# Side-chain variation in a minibinder against ClpS

The target is the ATP-dependent Clp protease adapter protein ClpS from Actinomycetes.

Target sequence: MAPTPLTKQRPSAQSAPGVSKHAQWSTVVWDDPVNTMAYVTQVFRRHFGYGLERASSLMLKVHNNGKAVVSTGPKERMEADVYAMHSYGLKATLEPVEST

Starting binder sequence: SRPLTKEERERKRKEFFYEAVKQLPGYIEERREAYKNTTDPELKDKHKKLADLYSKTYKKTIKIIKKYGEDKALDIVEDIMNKMVIEVYKILN

Predicted complex (target, then binder):
């Protein structure tokens, strides 16, 4: 019989300090003459788990438009994604998504 | 964050490009399966073109790696993979 997970109580106030006024944030990657298209494509595949077609198209958007949103989500996850992009040598910024 | 050193950048290039080459057989299989299962002529044609592109890319990169070894092949493999990425975009658009 598979082990049943025990109920874990998480801190309910985990997000209280420094609460963002935006529920969604973006990781934006910017075009960079140092990094080649295939390298950036492979970063997107490795880190985000995107398929080759999606990652290739995303890379061409960065190249053609100067930047692209590569991931969206909660601020903490997007902060981690920006940090990861920097660790791969890519230029990336954290940007809020405006609610409608 | 700070710029990567030349050595760090070279190590990541080698790791990532040979990882990408190793993944191509999976993409070839995936596109061939999609070709068999798609009836829309335009979409079916795209699946065939992608499968053929990945197969040609794989064969070419493997031949270059076998001839020169991973260290000496890296720049040539990178160029081949860059061209593949451009062609994927063209086929999809």
């Amino acid at each position: 019989m598979a082990p049943t997970p025990l109920t874990k109580q998480r801190p309910s106030a985990q997000s209280a300090p420094g609460v963002s006024k935006h529920a969604q944030w973006s990781t934006v990657v910017w075009d960079d003459p140092v990094n080649t298209m295939a390298y950036v494509t492979q970063v997107f595949r490795r880190h985000f788990g995107y398929g080759l077609e999606r990652a290739s198209s995303l890379m061409l958007k960065v190249h053609n438009n100067g930047k692209a949103v590569v991931s969206t989500g909660p601020k903490e996850r997007m902060e981690a994604d920006v940090y990861a992009m920097h660790s791969y040598g890519l230029k990336a910024t954290l940007e809020p998504v405006e609610s409608t | 964050s700070r710029p990567l050193t030349k050595e760090e950048r070279e190590r990541k290039r080698k790791e990532f490009f040979y990882e990408a080459v190793k993944q191509l057989p999976g993409y070839i299989e995936e596109r061939r399966e999609a070709y068999k299962n798609t009836t829309d002529p335009e979409l079916k044609d795209k699946h065939k073109k992608l499968a053929d592109l990945y197969s040609k890319t794989y064969k070419k990169t493997i031949k270059i790696i076998k001839k020169y070894g991973e260290d000496k092949a890296l720049d040539i493999v990178e160029d081949i993979m860059n061209k593949m990425v451009i062609e994927v975009y063209k086929i999809l658009n």

All structures and binding effects described here are computed predictions rather than measurements.

## Contacts around target Gln42 and Thr36

Relative to the starting design, which is the first parent, L4N and A20H together make a far poorer predicted binder. Binder Leu4 rests against target Tyr88 and Gly89, whereas the polar Asn4 finds no stable partner. In helix 1, His20 keeps the contact Ala20 makes with target Gln42 and adds a hydrogen bond to target Arg45, but the salt bridge from binder Glu15 to target Arg46 disappears. The loss cannot be assigned to either mutation alone.

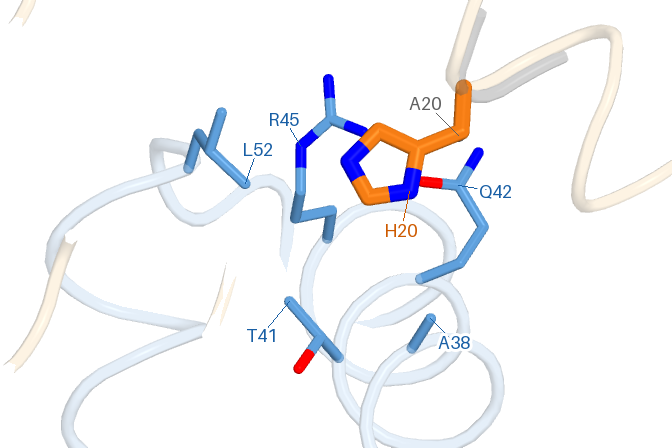
A20H beside target Gln42 and Arg45, with the old side chain in gray, the new one in orange and target residues in blue. Here and below, any dashes link polar atoms that lie close in one sampled model; the text follows the consensus of the predictions, so the two can differ.

Per the model, E19I probably lowers affinity sharply. Glu19, in the binder's first helix, hydrogen-bonds to target Gln42, which an isoleucine side chain cannot do. A need for a polar group here is plausible, although the candidate cannot be placed reliably on the target.

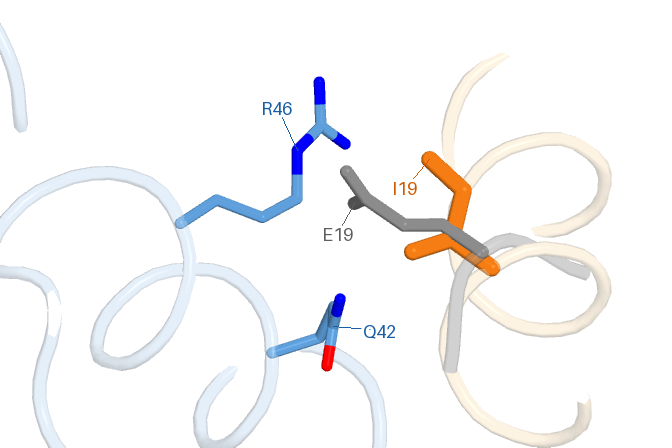
E19I with target Gln42 and Arg46.

After E78D, in helix 3, the predicted affinity is higher. Asp78 touches and hydrogen-bonds to target Thr36 just as the glutamate does. Elsewhere, binder Asn82 gains a hydrogen bond to the backbone of target Met37, and binder Leu50 meets target Glu53. The shorter acid may let the helix settle more favorably. This candidate becomes the parent.

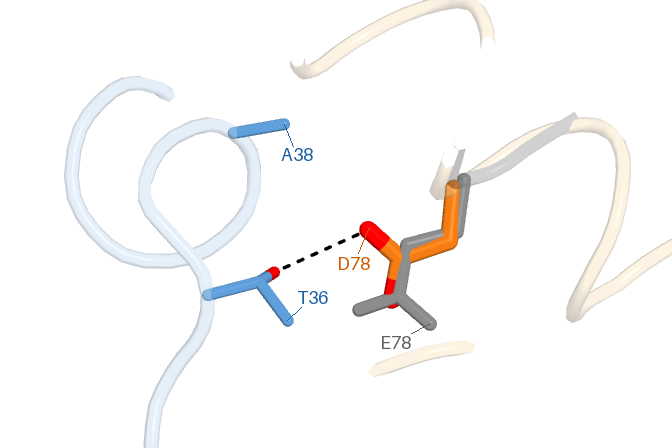
E78D with target Thr36 and Ala38.

## The amino-terminal loop and the charged contacts

Relative to the new parent, S1L gives an equivalent binder in the prediction. The binder's first residue trades contact with target His86 for contact with target Tyr83. A chain end is often mobile, which may explain why a greasier side chain earns nothing here. Ser1 stays.

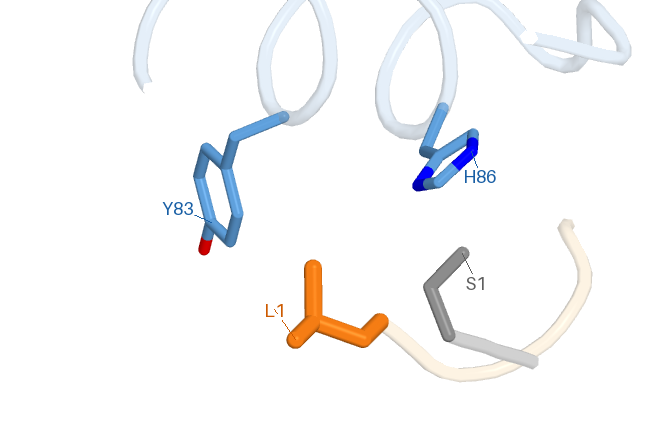
S1L with target Tyr83 and His86.

The model indicates that K12E with R31E, both in helix 1, probably lowers affinity by a large margin. Binder Lys12 lies against target Tyr39 and Tyr88, which Glu12 only grazes. Binder Arg31 forms a salt bridge with target Glu53, whereas Glu31 confronts it with another negative charge. The bridge from binder Glu15 to target Arg46 also goes, and neither mutation is kept.

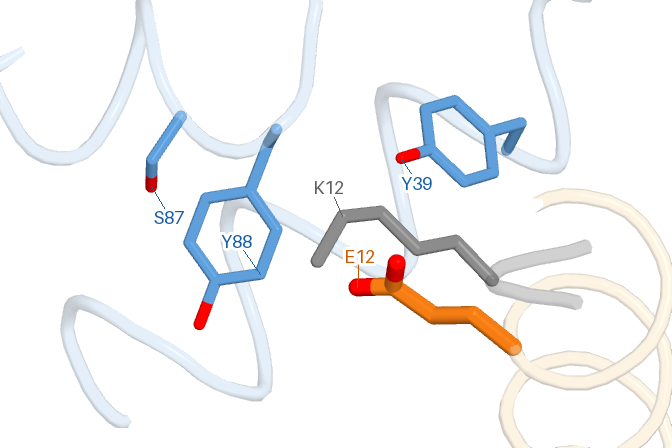
K12E with target Tyr39, Ser87 and Tyr88.

After E19L and V85L, the computed affinity is much lower. In the parent, Glu19 hydrogen-bonds to target Gln42 and pairs with target Arg46; Leu19 scarcely reaches either. In helix 3, Leu85 adds target Met37 and Met59 to the valine's contacts, so touching more residues does not ensure a better candidate. The resemblance to E19I points to the missing acid, though crowding by Leu85 cannot be excluded.

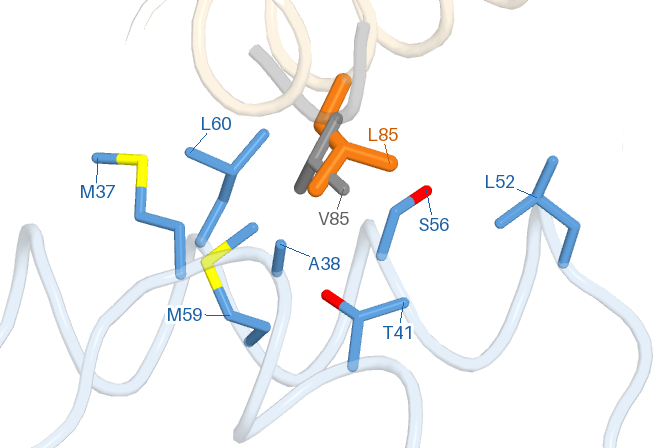
V85L among target Met37, Ala38, Thr41, Ser56 and Met59.

Compared with the parent, R31E alone makes a far poorer predicted binder. The salt bridge to target Glu53 again gives way to neighboring carboxylates, and binder Tyr54 no longer rests against that glutamate. Exchanging attraction for repulsion is the likely cause. This mutation suffices for a large loss, leaving the separate effect of K12E unknown.

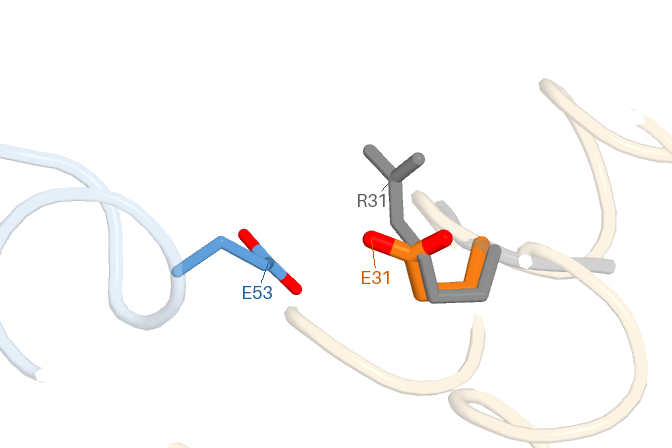
R31E with target Glu53.

## Aromatic side chains on helices 1 and 2

According to the model, F16N with R31K probably lowers affinity. Binder Phe16 occupies a patch formed by target Tyr39, Gln42, Val43, Arg46 and Tyr88. Asn16 hydrogen-bonds to that arginine but gives up target Val43 and Tyr88. Binder Lys31 preserves the salt bridge to target Glu53, although binder Glu30 now lies near the same acid. Reduced nonpolar burial is a reasonable explanation, but the lysine may contribute.

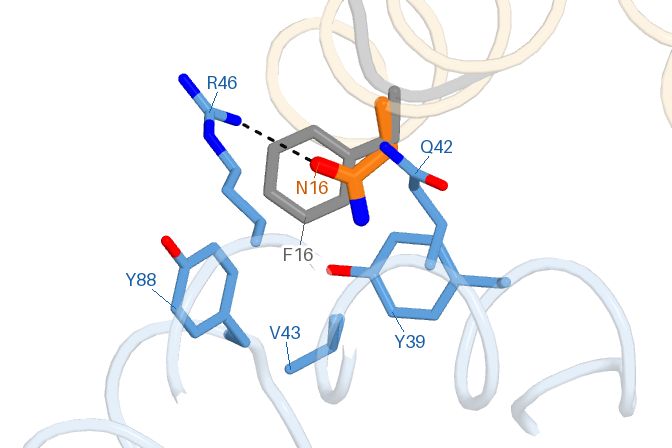
F16N among target Tyr39, Gln42, Val43, Arg46 and Tyr88.

After Y54F, in helix 2, the expected affinity is far lower. Binder Tyr54 lies against target Leu52 and Glu53 and hydrogen-bonds to the latter, while Phe54 retains only the leucine contact. Since the mutation removes just a hydroxyl, its bond to the target carboxylate appears to be an important anchor.

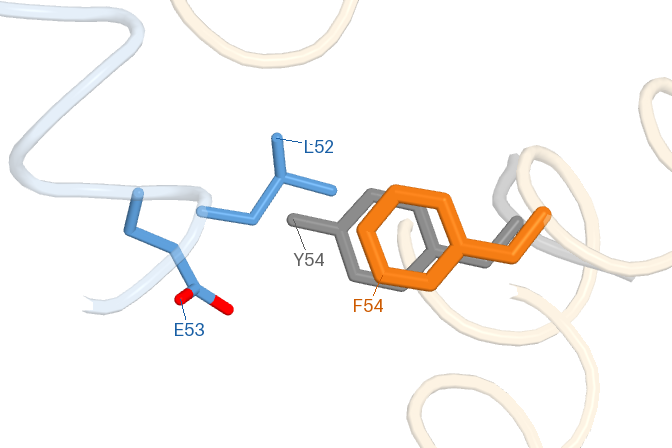
Y54F with target Leu52 and Glu53.

Relative to the parent, F16L yields an equivalent modelled binder. Leu16 loses target Val43 but still meets target Tyr39, Gln42, Arg46 and Tyr88. The patch seems to accept a sizeable hydrophobic side chain whether or not it is aromatic. The parent keeps Phe16.

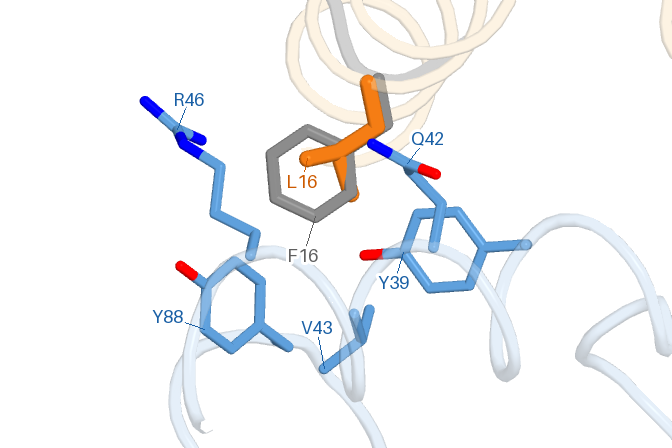
F16L among target Tyr39, Gln42, Val43, Arg46 and Tyr88.

Per the model, Y54R probably weakens binding severely. Arginine could in principle pair with target Glu53, but no dependable arrangement of the complex emerges, so its contacts are unknown. Together with Y54F, this suggests that the site favors a ring against target Leu52 combined with a well-placed hydroxyl.

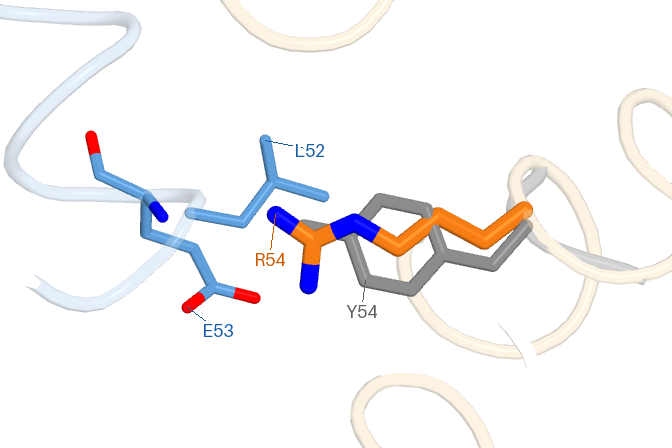
Y54R, overlaid on the parent's pose, with target Leu52 and Glu53.

After Y27D, in helix 1, the predicted affinity is higher. Binder Tyr27 spans target Arg45, Gly51 and Leu52, hydrogen-bonding to the arginine and to the leucine's backbone. Asp27 forms a salt bridge with that arginine and still touches the leucine. Contacts shift elsewhere too, with binder Arg9 gaining a hydrogen bond to target Asn35. The benefit could come from the new charge or from removing a bulky ring. The candidate becomes the parent, carrying E78D and Y27D.

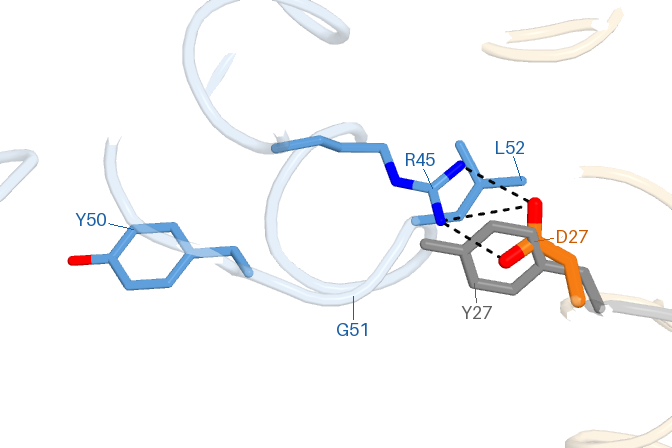
Y27D with target Arg45, Gly51 and Leu52.

## The surface around target Ala38 and Tyr39

Against this parent, F17V and N82S together make a better predicted binder. Phe17, in helix 1, leans on target Ala38 and Tyr39, which Val17 hardly reaches. In helix 3, Ser82 keeps the asparagine's hydrogen bond to the backbone of target Ala38 but loses the one to target Met37. Meanwhile, binder Val85 gains target Met59 and binder Val88 gains target Glu53, so reduced bulk may let helix 3 seat better. Both mutations pass into the next parent.

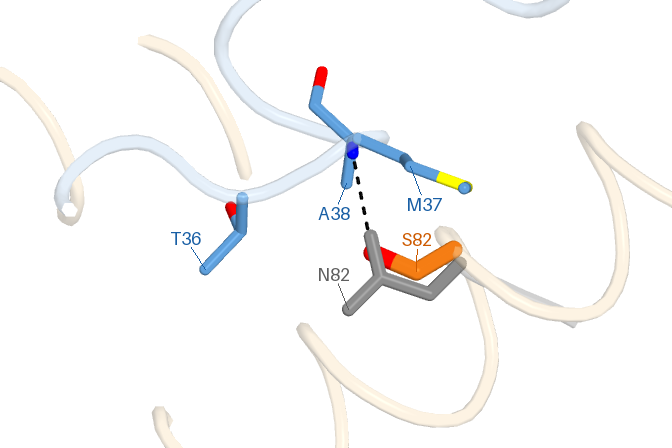
N82S with target Thr36, Met37 and Ala38.

In the model, R13M with M81L probably does not alter affinity. Met13, in helix 1, settles against target Tyr39, which Arg13 only brushes, while binder position 81 stays at the margin of target Ala38. Binder Arg9 loses its contact with target Val34, so small gains and losses may cancel. The parent is retained.

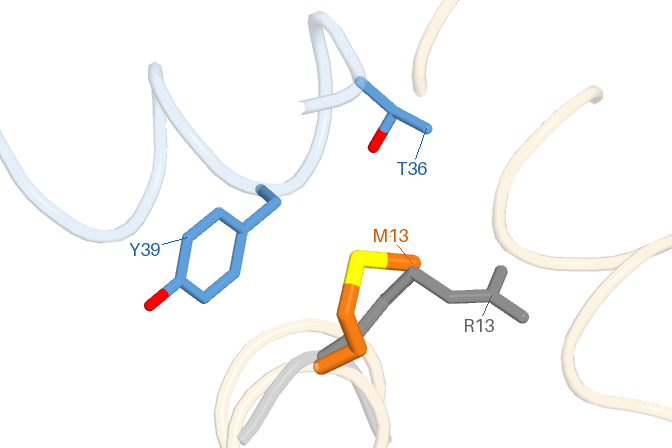
R13M with target Thr36 and Tyr39.

## The target's arginines and the length of helix 3

After E19D and L92M, the computed affinity is about the same, and neither is adopted. Binder Asp19 preserves both the hydrogen bond to target Gln42 and the salt bridge to target Arg46, and binder Met92 touches target Glu53 as the leucine does. Set beside the isoleucine and leucine candidates, this suggests that the carboxylate at position 19 matters more than side-chain length.

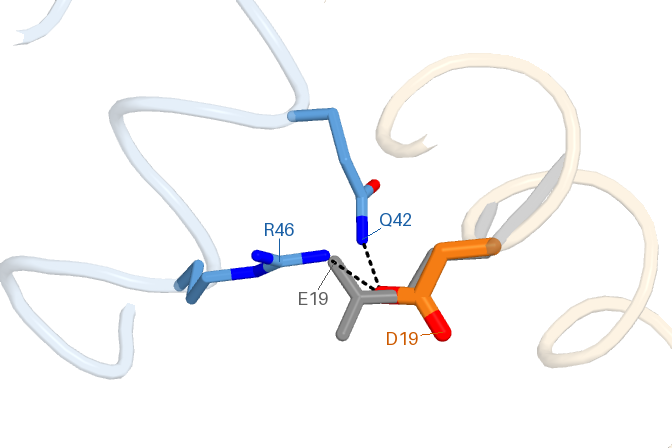
E19D with target Gln42 and Arg46.

Relative to the parent, M81R makes an equivalent predicted binder. Met81 has only a glancing contact with target Ala38, and Arg81 brings a positive charge near target Arg45. Unlike R31E, this pairing of like charges sacrifices no salt bridge, and the flexible side chain may escape much of the repulsion. Met81 stays.

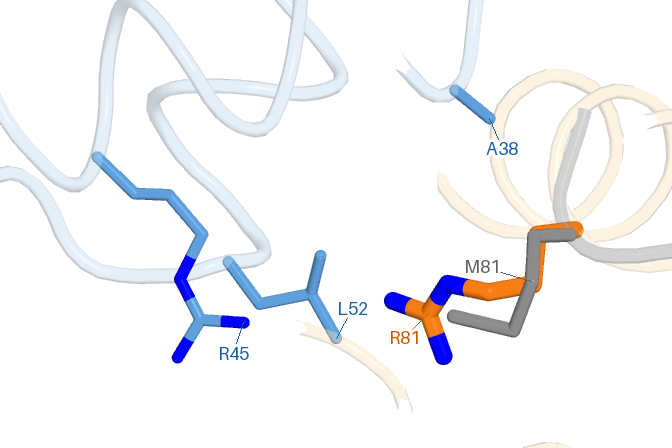
M81R with target Ala38, Arg45 and Leu52.

Per the model, the reversion S82N probably leaves affinity unchanged. Binder Asn82 touches target Met37 and recovers the hydrogen bond to its backbone, while binder Val88 loses target Glu53. Because either residue serves at position 82, the earlier joint gain more likely comes from F17V. The parent keeps Ser82.

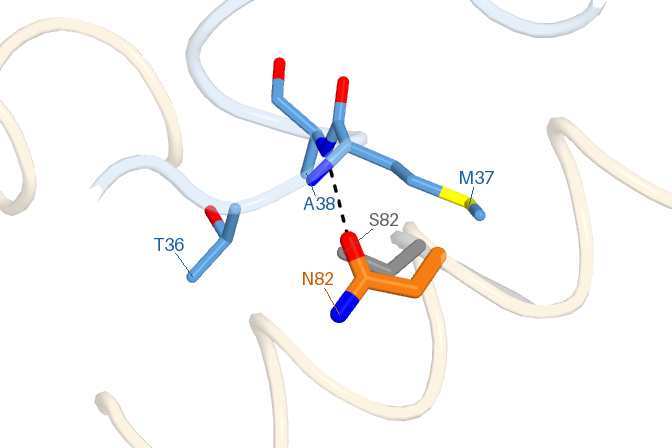
S82N with target Thr36, Met37 and Ala38.

After L92N, the expected affinity is essentially the same. Leu92, near the end of the binder's third helix, rests on target Glu53, and Asn92 all but loses that contact. This peripheral packing apparently contributes little, and the mutation is not carried forward.

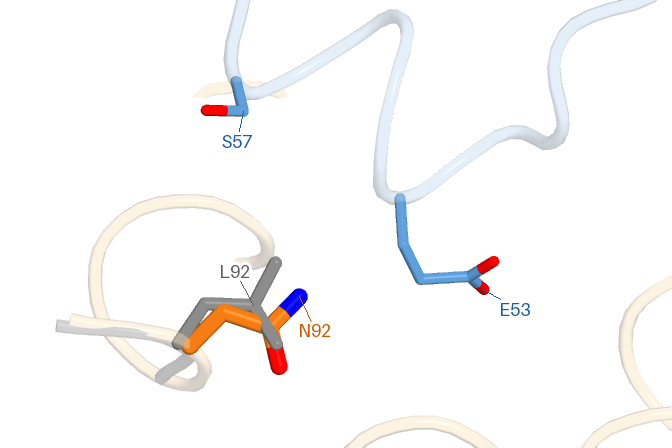
L92N with target Glu53 and Ser57.

Compared with the parent, F16L and D27G give an equivalent binder in the model, and the parent stands. Leu16 covers the same target patch as the phenylalanine, here including Val43. Gly27 gives up both the salt bridge to target Arg45 and the contact with target Leu52. As F16L alone is neutral in an earlier parent, the advantage of Y27D may owe more to removing tyrosine than to adding a charge.

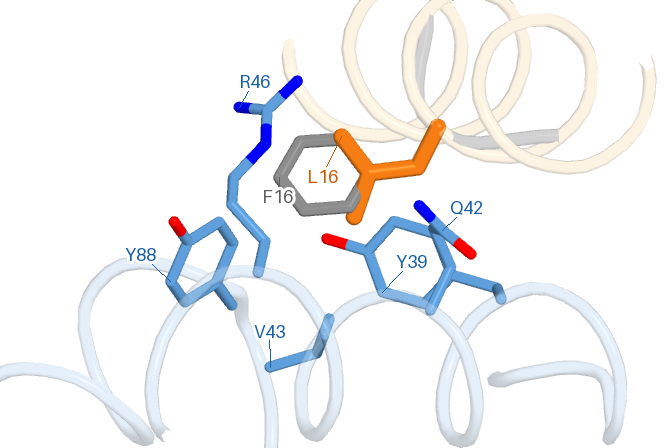
F16L beside target Tyr39, Gln42, Val43, Arg46 and Tyr88.

## The interface as a whole

The best design carries F17V, Y27D, E78D and N82S. It is predicted to bind far better than the starting design, and its interface is modelled with confidence.

Best sequence: SRPLTKEERERKRKEFVYEAVKQLPGDIEERREAYKNTTDPELKDKHKKLADLYSKTYKKTIKIIKKYGEDKALDIVDDIMSKMVIEVYKILN

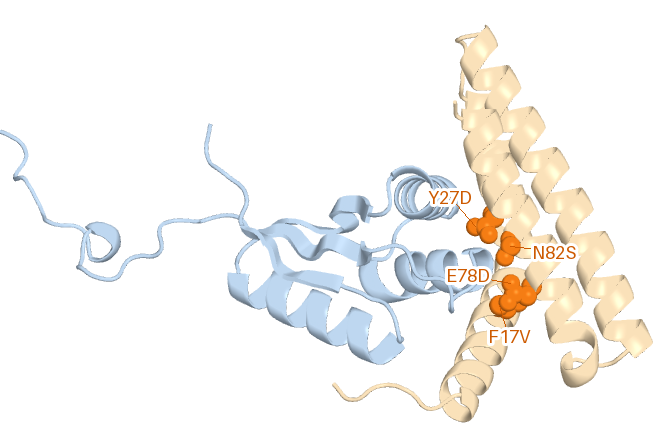
The whole final complex, with the target in pale blue, the binder in pale orange and side chains that differ from the start as orange spheres.

The predictions favor a binder that meets the target's polar side chains with specific partners. Binder position 19 calls for an acid, glutamate or aspartate, facing target Gln42 and Arg46. Target Glu53 is best served by a positive residue at binder position 31, with arginine the best supported, and by tyrosine at position 54. Binder position 16 suits phenylalanine or leucine against target Tyr39 and Tyr88. Along helix 3, binder Met84, Val85, Ile86 and Tyr89 cover target Leu52, Met59, Met37 and Leu60 respectively, although none is tested alone.

Elsewhere the predictions favor smaller side chains: aspartate at binder position 78 beside target Thr36, a small residue in place of tyrosine at 27, and probably valine at 17. Binder positions 1, 13, 81, 82 and 92 tolerate the alternatives tried. The changes to avoid, on these predictions, are a hydrophobic residue at 19, a negative charge at 31, replacement of the tyrosine at 54 and, less certainly, a small polar residue at 16.